# Fitting a minibinder to a Streptomyces transcriptional regulator

The site on this Streptomyces transcriptional regulator is mostly helical, with nonpolar side chains lying among charged and polar ones. A binder must cover the greasy surface without burying polar groups that then lack partners. The candidate is a 69-residue minibinder. All structures and binding effects described here are computed, and however plausible, none has been measured.

Target sequence: MAALDDPADPRAVLGAVLNEFLPLDEQRRSALRVFVAYYVRSLTDPALAEVFLHASQPLEQLVAGLIRQAGAAPGVDPGREADLLVSGVTGLGMDVLHGRRTLADVRTTLDHHLDRILPAR

Starting binder sequence: SFPEFLLFARIYRLLRRRLRAANSANARFYERAVGPVRDVLDYFRERAPEVAPYFGFDDPDEIERFLDA

The predicted pose of the binder on its target:
């Protein structure tokens, strides 16, 4: 197993990046709660909205780049998938905070989706 | 003050670590990928100078050490 895994493999790095959005420990749980509160306020506060918009494009570009580097399946649009994954992982993280889903279920959902859009190498 | 700063700091550090471990076709991608993430961190630092205390960093030098680890 270890001899076949490359920690710099883009599929592995993409998974690690998405995991940083999840409430994996108390620090990350607290950060996600604050993020959601600020996100809601940004919808009516233009100065805060500018900060969110400034940060979101490089993040989405990174995720799309990782999808391209990993080798997207035919018909997959990396930019569209990145948009969905960044927003979606945030929503899944909130489901964990509410107790609607477990971390294990969310990570399984993410792995399932990534396996679908990124065929085996 | 912004949770996105901490998120981007962790992502930057993750990318830096993968670049140091990469001796593969992917190394050039990670070299290019760290720049835009660092630019967002610099943007946050310019606009939100109190971020370090919020995330447990007491000073700017501690932030740089975290990013370079």
């Amino acid at each position: 197993m270890a001899a076949l895994d490359d920690p710099a493999d883009p599929r592995a790095v993409l998974g690690a990046v998405l995991n940083e959005f999840l409430p994996l420990d108390e620090q990350r749980r607290s950060a996600l709660r604050v993020f959601v509160a600020y996100y809601v306020r940004s919808l009516t506060d233009p100065a805060l909205a500018e900060v969110f918009l400034h940060a979101s494009q490089p993040l989405e570009q990174l995720v799309a780049g990782l999808i391209r580097q990993a080798g997207a399946a035919p018909g997959v649009d990396p930019g569209r998938e990145a948009d969905l994954l960044v927003s979606g992982v945030t929503g899944l993280g909130m489901d964990v905070l509410h107790g609607r889903r477990t971390l294990a279920d969310v990570r399984t959902t993410l792995d399932h989706h990534l396996d679908r859009i990124l065929p085996a190498r | 003050s912004f949770p996105e700063f901490l998120l981007f700091a962790r992502i930057y550090r993750l990318l830096r670590r993968r670049l140091r471990a990469a001796n593969s076709a992917n190394a050039r991608f990670y070299e290019r990928a760290v720049g835009p993430v660092r630019d967002v961190l610099d943007y946050f630092r310019e606009r939100a100078p109190e971020v370090a205390p919020y995330f447990g960093f007491d000073d700017p030098d501690e932030i740089e050490r975290f990013l370079d680890a």

Each round mutates the working design, the best binder so far, and is compared with it. Target residues are always labelled as such; all others belong to the binder.

## Helices 1 and 2 and their neighboring loops

Round 1. What follows from leucine in place of Phe29 and glutamine in place of Phe55, both in helix 2?

Prediction: Affinity decreases, and the complex cannot be modelled reliably. Phe29 ordinarily lies against target Gly65, Leu66 and Gln69, while Phe55 only grazes target Gln27. Glycine leaves room for a broad side chain, which leucine may cover less well, but either mutation could be responsible.

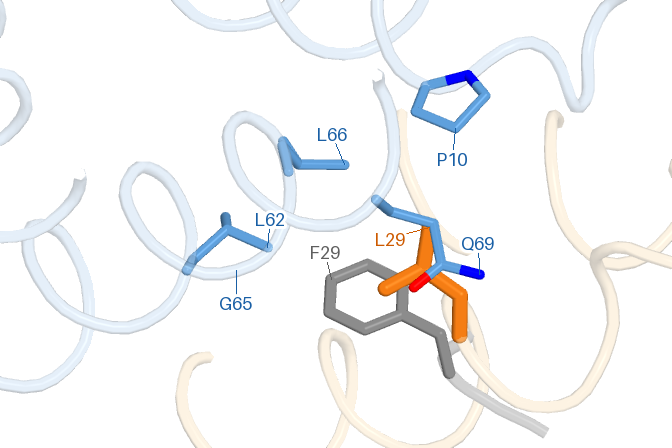
Leucine in place of Phe29 near target Gly65, Leu66 and Gln69, with the old side chain gray, the new one orange and target residues blue. These views use one predicted model apiece and draw its polar contacts as dashes; the text follows the consensus of the predictions, so the two can differ.

Round 2. How does the binder fare with leucine in place of Phe2, histidine in place of Leu14, lysine in place of Arg18 and histidine in place of Tyr54?

Prediction: Expected affinity falls sharply, with no dependable binding arrangement. In helix 1, Leu14 normally covers target Ala16 and Val17, and Arg18 hydrogen-bonds to the backbone of target Pro7. Phe2 and Tyr54 have no consistent partners here. Polar histidine on a nonpolar patch is one possible cause.

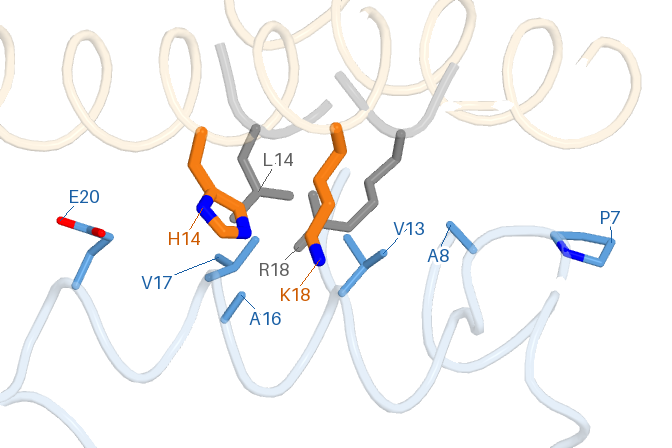
Lysine in place of Arg18 and histidine in place of Leu14, with target Pro7, Ala8, Ala16 and Val17.

Round 3. What about isoleucine in place of Phe2, asparagine in place of Leu15, proline in place of Arg18 and tyrosine in place of Phe29?

Prediction: The set is predicted to be very harmful, leaving the binder's placement uncertain. Asparagine removes the nonpolar side chain that meets target Leu62, proline can disrupt helix 1, and tyrosine brings a hydroxyl toward target Gly65 and Leu66. These effects cannot be separated.

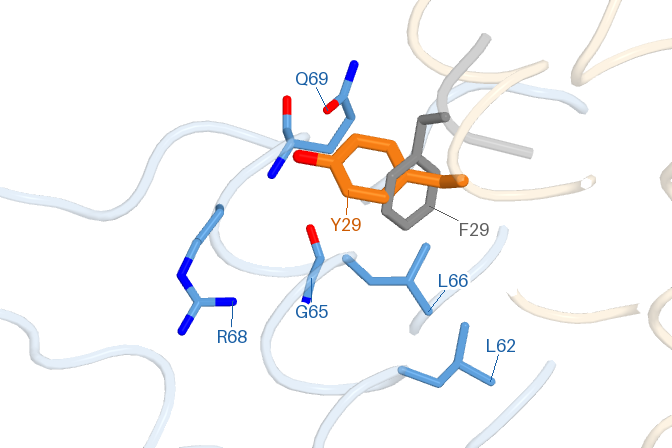
Tyrosine in place of Phe29, overlaid on the earlier pose beside target Leu62, Gly65, Leu66 and Gln69.

Round 4. What comes of lysine in place of Pro3, glutamine in place of Glu4, leucine in place of Ala22 and phenylalanine in place of Tyr30?

Prediction: Predicted affinity decreases greatly, and no trustworthy complex emerges. Pro3 starts helix 1 against target Ala31, Val34 and Phe35, an unpromising place for a charge. Tyr30 hydrogen-bonds to the backbone of target Ala8, which phenylalanine's side chain cannot do. Either could matter, as could the other mutations.

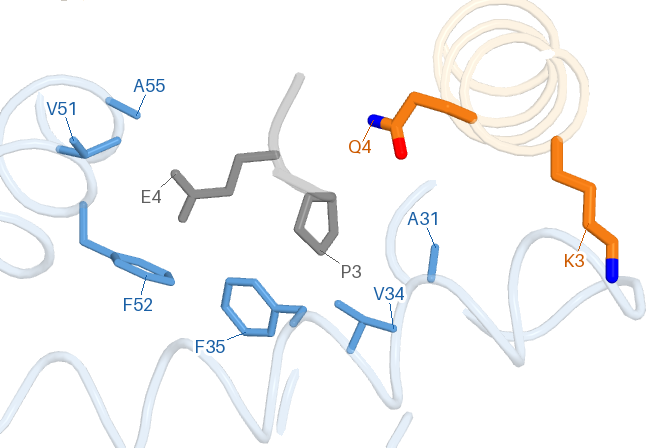
Glutamine in place of Glu4 and lysine in place of Pro3, overlaid on the earlier pose near target Ala31, Val34, Phe35 and Phe52.

Round 5. What is the effect of alanine in place of Leu7 and tryptophan in place of Tyr43?

Prediction: Computed affinity increases, and both mutations enter the working design. Trp43 keeps tyrosine's partners, target Val51 and His54, while offering them a larger ring. Ala7 retains target Phe21 but gives up target Glu20. Nearby, Ile11 gains target Phe21, and Arg10 trades its hydrogen bond to the backbone of target Glu20 for one to target Gln27. The larger ring, a resettled helix 1, or both may account for the gain.

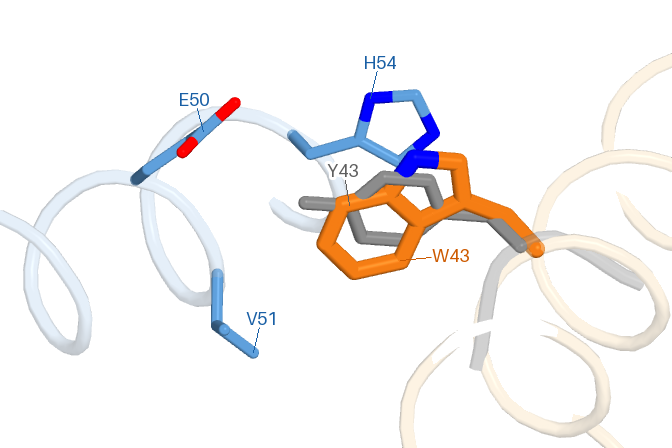
Tryptophan in place of Tyr43, with target Glu50, Val51 and His54.

Round 6. What happens with alanine in place of Arg18, glutamate in place of Pro36, phenylalanine in place of Val37 and glutamate in place of Asp42?

Prediction: These are predicted to be helpful, and all are carried forward. Val37 hardly reaches target Leu62, whereas Phe37 spreads over target Pro58, Leu59 and Leu62. Ala18 gives up the hydrogen bond to target Pro7 but still meets target Ala8. The glutamates touch little or nothing, and may suit helix 2 better than proline and aspartate. No single mutation can claim the gain.

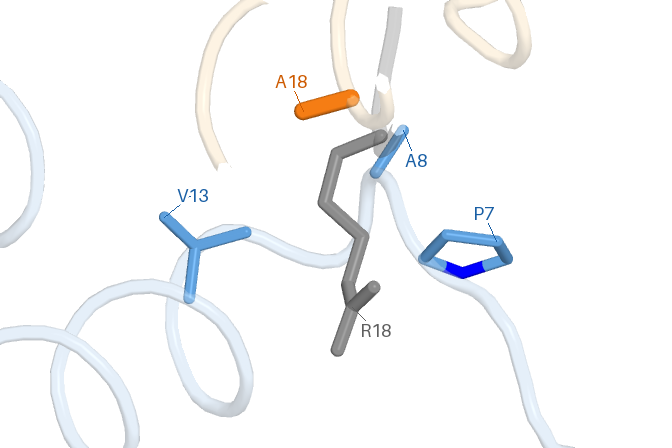
Alanine in place of Arg18, with target Pro7, Ala8 and Val13.

Round 7. How does helix 2 respond to leucine in place of Asn26 and serine in place of Ala33?

Prediction: Modelled affinity drops steeply. Leu26 still touches target Gln69 but cannot keep asparagine's hydrogen bond to it. Ser33, like alanine, only brushes target Leu62, though it adds a hydroxyl near that greasy side chain. Tyr30 also loses its hold on target Ala8, suggesting that the disturbance spreads.

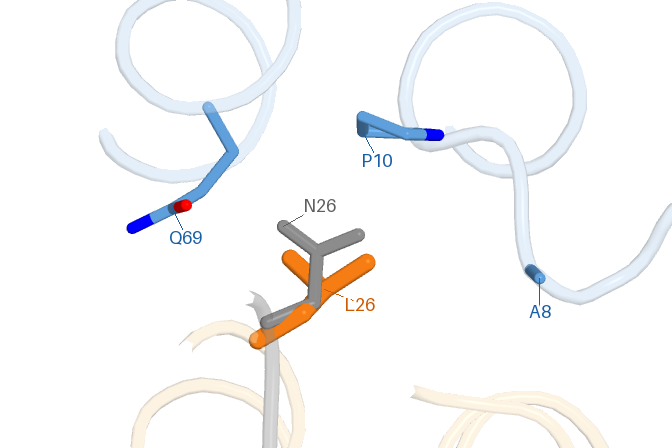
Leucine in place of Asn26, with target Ala8, Pro10 and Gln69.

Round 8. And in helix 1, lysine in place of Leu6 with isoleucine in place of Leu14?

Prediction: The pair is predicted to be harmful. Lys6 loses leucine's faint contact with target Gln27, Ile14 keeps target Ala16 and adds target Glu20, and Pro3 slips off target Phe35. These modest shifts do not clearly explain the result, though isoleucine's branching near the backbone is generally less favorable in helices.

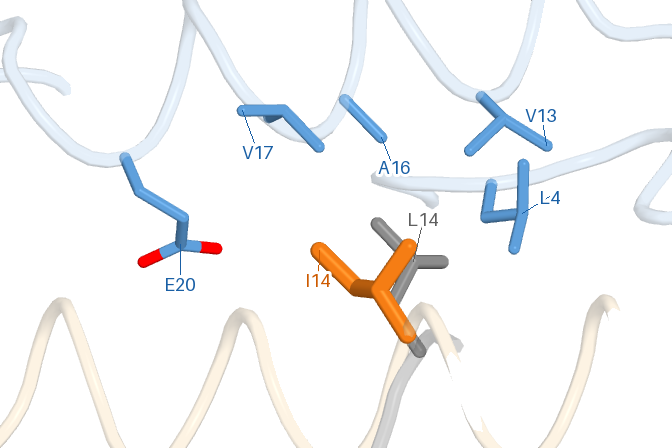
Isoleucine in place of Leu14, with target Val13, Ala16, Val17 and Glu20.

Round 9. What results from tryptophan in place of Pro3 and arginine in place of Ile11?

Prediction: A large decrease in affinity is expected, and the binder finds no convincing position. Ile11 sits against target Val17, Glu20 and Phe21. Arginine might pair with the glutamate, but it also brings charge to nonpolar neighbors. Tryptophan may meanwhile be too bulky for Pro3's spot beside target Phe35.

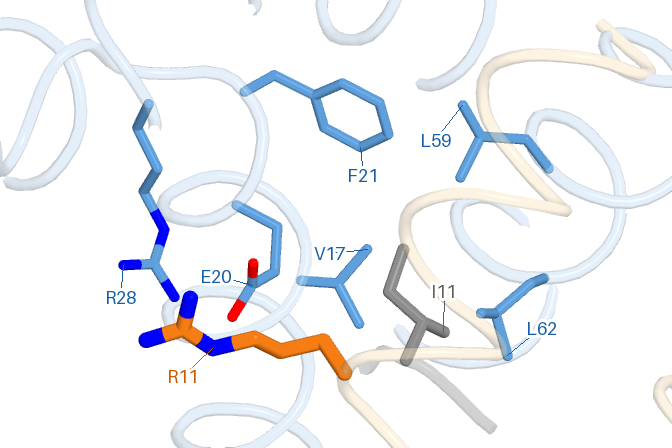
Arginine in place of Ile11, overlaid on the earlier pose among target Val17, Glu20 and Phe21.

## Helix 2 and the flanks of the interface

Round 10. What do glycine in place of Ala52 and aspartate in place of Pro53 do?

Prediction: Predicted affinity is essentially unchanged, so the working design stands. Pro53 only skims target Tyr38, and Ala52 and both replacements have no lasting target partner. These side chains probably lie too far from the surface to matter much.

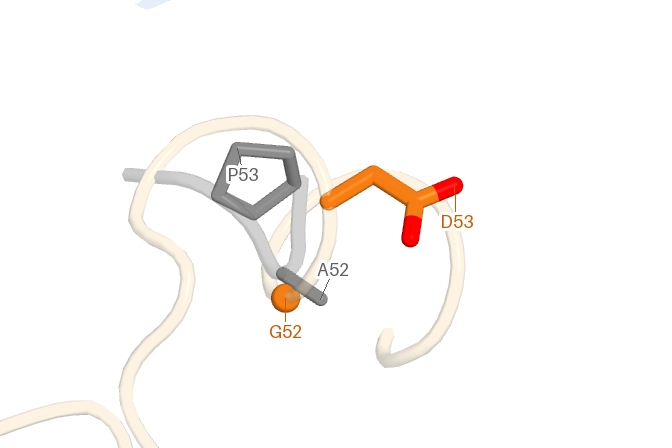
Aspartate in place of Pro53 and glycine in place of Ala52, with no target residue near enough to draw.

Round 11. What follows from isoleucine in place of Ala21 and tyrosine in place of Phe29?

Prediction: The combination is predicted to be strongly harmful. Ile21 touches target Pro7 as alanine does. Tyr29 keeps the ring's contacts and adds hydrogen bonds to the backbone of target Leu62 and Leu66, but Tyr30 loses target Val13 and Leu66. Accommodating the hydroxyl may displace this neighbor, so extra hydrogen bonds need not mean a better fit.

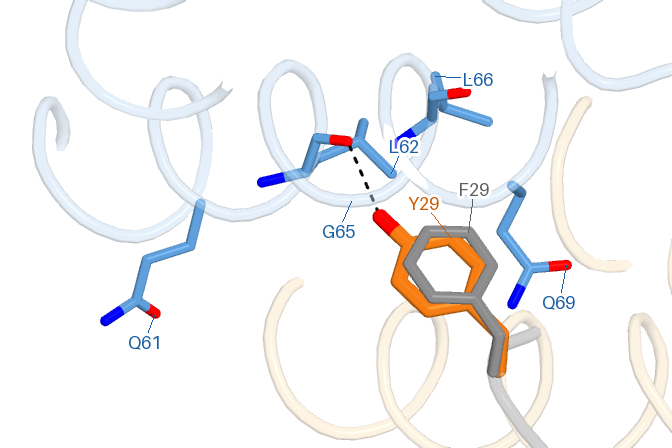
Tyrosine in place of Phe29, with target Leu62, Gly65, Leu66 and Gln69.

Round 12. How does the design fare with serine in place of Ala33 and aspartate in place of Tyr54?

Prediction: Computed affinity decreases markedly, and the bound arrangement becomes unclear. In the working design, Tyr54 now hydrogen-bonds to target Asp45 and rests against target Ala47 and Leu48. Aspartate removes the ring and puts negative charge near another carboxylate. Ser33 is also suspect, having appeared in round 7.

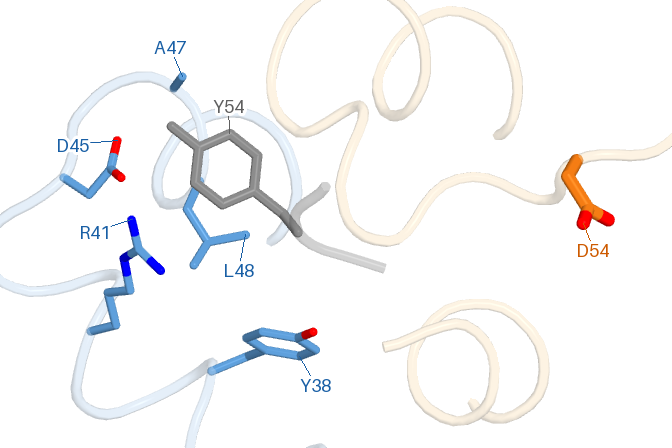
Aspartate in place of Tyr54, overlaid on the earlier pose near target Tyr38, Asp45, Ala47 and Leu48.

Round 13. What about methionine in place of Phe29 and arginine in place of Phe55?

Prediction: The mutations are predicted to be harmless, but bring no gain and are not kept. Met29 loses target Leu62 yet still spans target Gly65, Leu66 and Gln69, so a long, flexible nonpolar chain can apparently substitute for the ring. Arg55 gives up phenylalanine's contact with target Val51 at no evident cost.

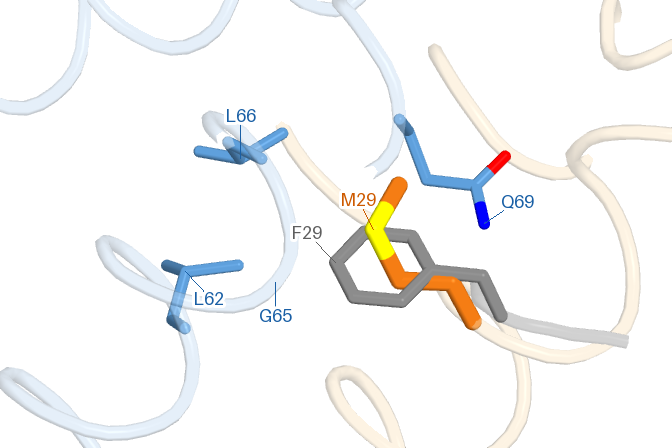
Methionine in place of Phe29, with target Leu62, Gly65, Leu66 and Gln69.

## The two ends of the binding face and the surface between

Round 14. What is the effect of leucine in place of Glu4 and leucine in place of Asn26?

Prediction: Predicted affinity increases, and both join the working design. Glu4 holds a charge against target Phe35 and Phe52, whereas Leu4 meets target Phe52 and Ala55, a more natural chemical match. Leu26 touches target Pro10 as well as Gln69. Its presence here suggests that the loss in round 7 owes more to Ser33, or to that pairing, than to leucine alone.

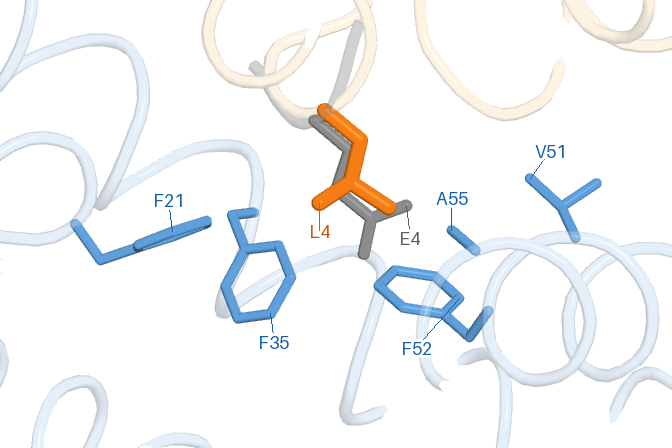
Leucine in place of Glu4, with target Phe35, Phe52 and Ala55.

Round 15. What comes of leucine in place of Phe29 and threonine in place of Val51?

Prediction: Expected affinity falls substantially. Leu29 keeps target Gly65 and Leu66 but loses target Leu62 and Gln69, perhaps lacking methionine's reach. Thr51 loses the contact between binder Val51 and target Val51, and Tyr30 again releases target Ala8. The result echoes round 1, although neither round isolates Leu29.

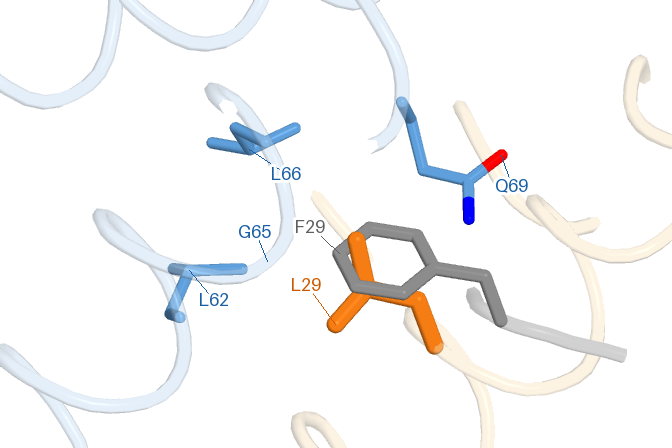
Leucine in place of Phe29, with target Leu62, Gly65, Leu66 and Gln69.

Round 16. What happens with glycine in place of Ala21, lysine in place of Phe29, arginine in place of Trp43 and aspartate in place of Glu62?

Prediction: The set is predicted to be severely harmful, with no reliable model of the complex. Charged chains replace the rings covering target Leu66 and target Val51, the likeliest cause. Glycine may also loosen helix 1, while Glu62, in helix 3, has no regular target partner to lose.

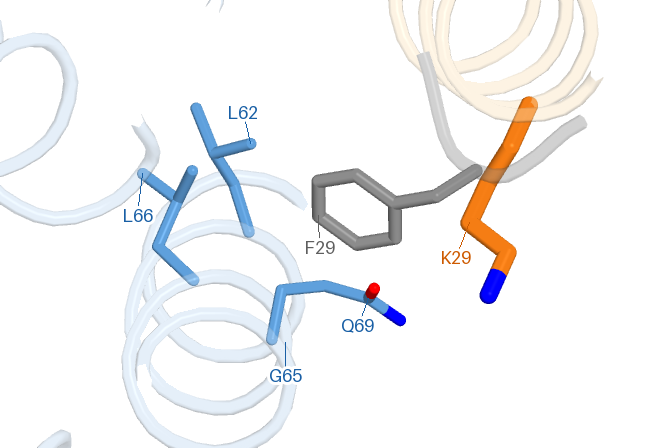
Lysine in place of Phe29, overlaid on the earlier pose beside target Leu62, Gly65, Leu66 and Gln69.

Round 17. What results from alanine in place of Pro3 and valine in place of Phe37?

Prediction: Modelled affinity holds about level, and neither mutation is adopted. Ala3 loses target Val34 but keeps target Ala31 and Phe35, so a small nonpolar residue seems sufficient. Val37 surrenders nearly all of the ring's contacts without apparent penalty, which cautions against crediting round 6 to Phe37.

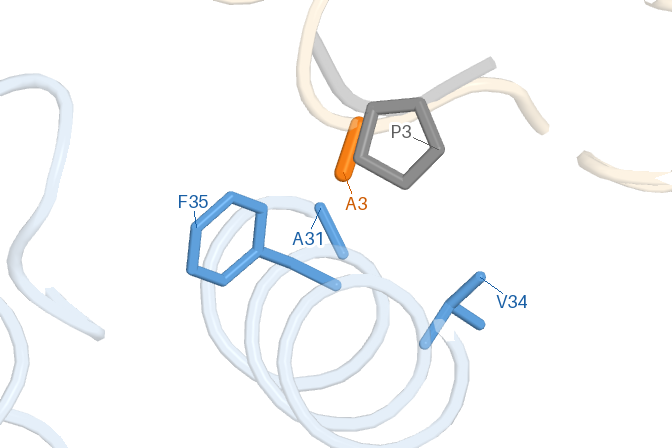
Alanine in place of Pro3, with target Ala31, Val34 and Phe35.

Round 18. What do isoleucine in place of Val51 and aspartate in place of Pro53 do?

Prediction: They are predicted to be neutral and are set aside. Asp53 again stays clear of the target. Ile51, like threonine, loses contact with target Val51, so that loss alone probably does not explain round 15.

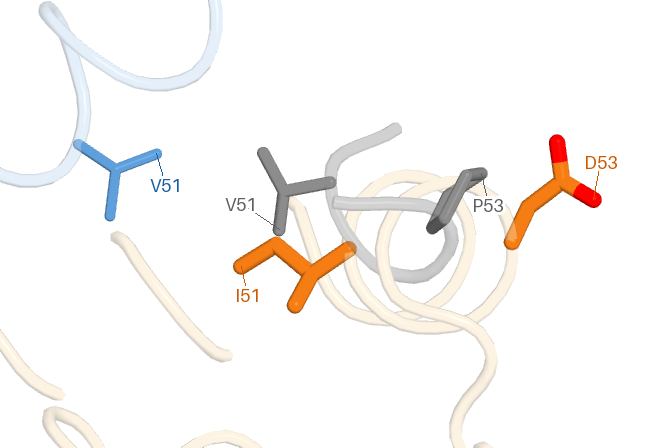
Isoleucine in place of binder Val51 and aspartate in place of Pro53, with target Val51.

Round 19. What follows from tryptophan in place of Ala21 and tryptophan in place of Phe57?

Prediction: Computed affinity hardly moves, and the working design is retained. Trp21 meets target Pro7 just as alanine does, and loop position 57 engages the target with neither ring. This tolerance of bulk at position 21 points toward Tyr29 as the problem in round 11.

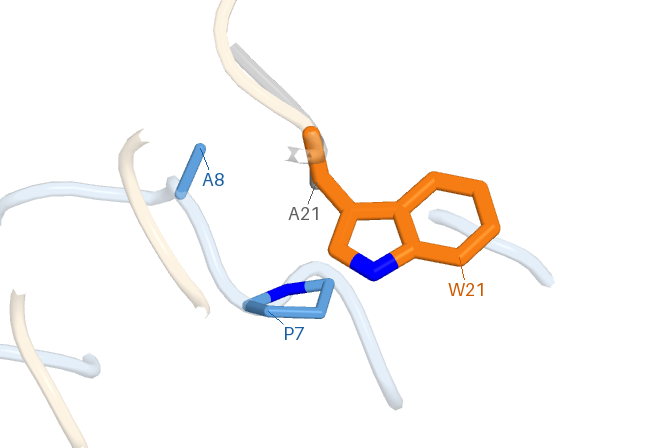
Tryptophan in place of Ala21, with target Pro7 and Ala8.

## The whole interface

The best design overall is that of round 14, which also carries the mutations of rounds 5 and 6. Its predicted affinity is far above that of the start, and its interface is modelled with confidence.

Final binder sequence: SFPLFLAFARIYRLLRRALRAANSALARFYERAVGEFRDVLEWFRERAPEVAPYFGFDDPDEIERFLDA

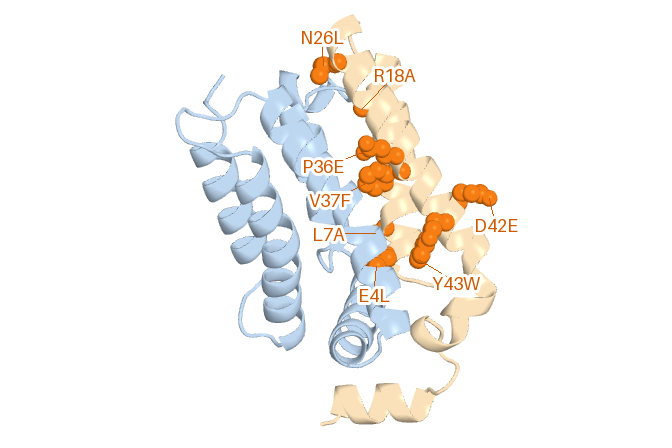
The final complex, with the target pale blue, the binder pale orange and side chains that differ from the start as orange spheres.

Because mutations come in groups, the preferences at individual positions are inferences. Along helix 1, the predictions favor a mostly nonpolar face: proline or alanine at 3 beside target Phe35, leucine at 4 against target Phe52, alanine at 7 and isoleucine at 11 against target Phe21, and leucines at 14 and 15. Arg10 complements these with a salt bridge to target Glu20.

Along helix 2, they favor phenylalanine or methionine at 29 over target Gly65 and Leu66, with Leu26 and Ala33 nearby, and tryptophan at 43 against target Val51 and His54. Tyr30 supplies a hydrogen bond to the backbone of target Ala8, and Tyr54 covers target Asp45 and Leu48. Positions 21, 37, 52, 53, 55 and 57 appear more forgiving.

The predictions argue against charge at 3, 11, 29, 43 or 54, great bulk at 3, leucine or tyrosine at 29, serine at 33, and mutations that pull Tyr30 from its partners.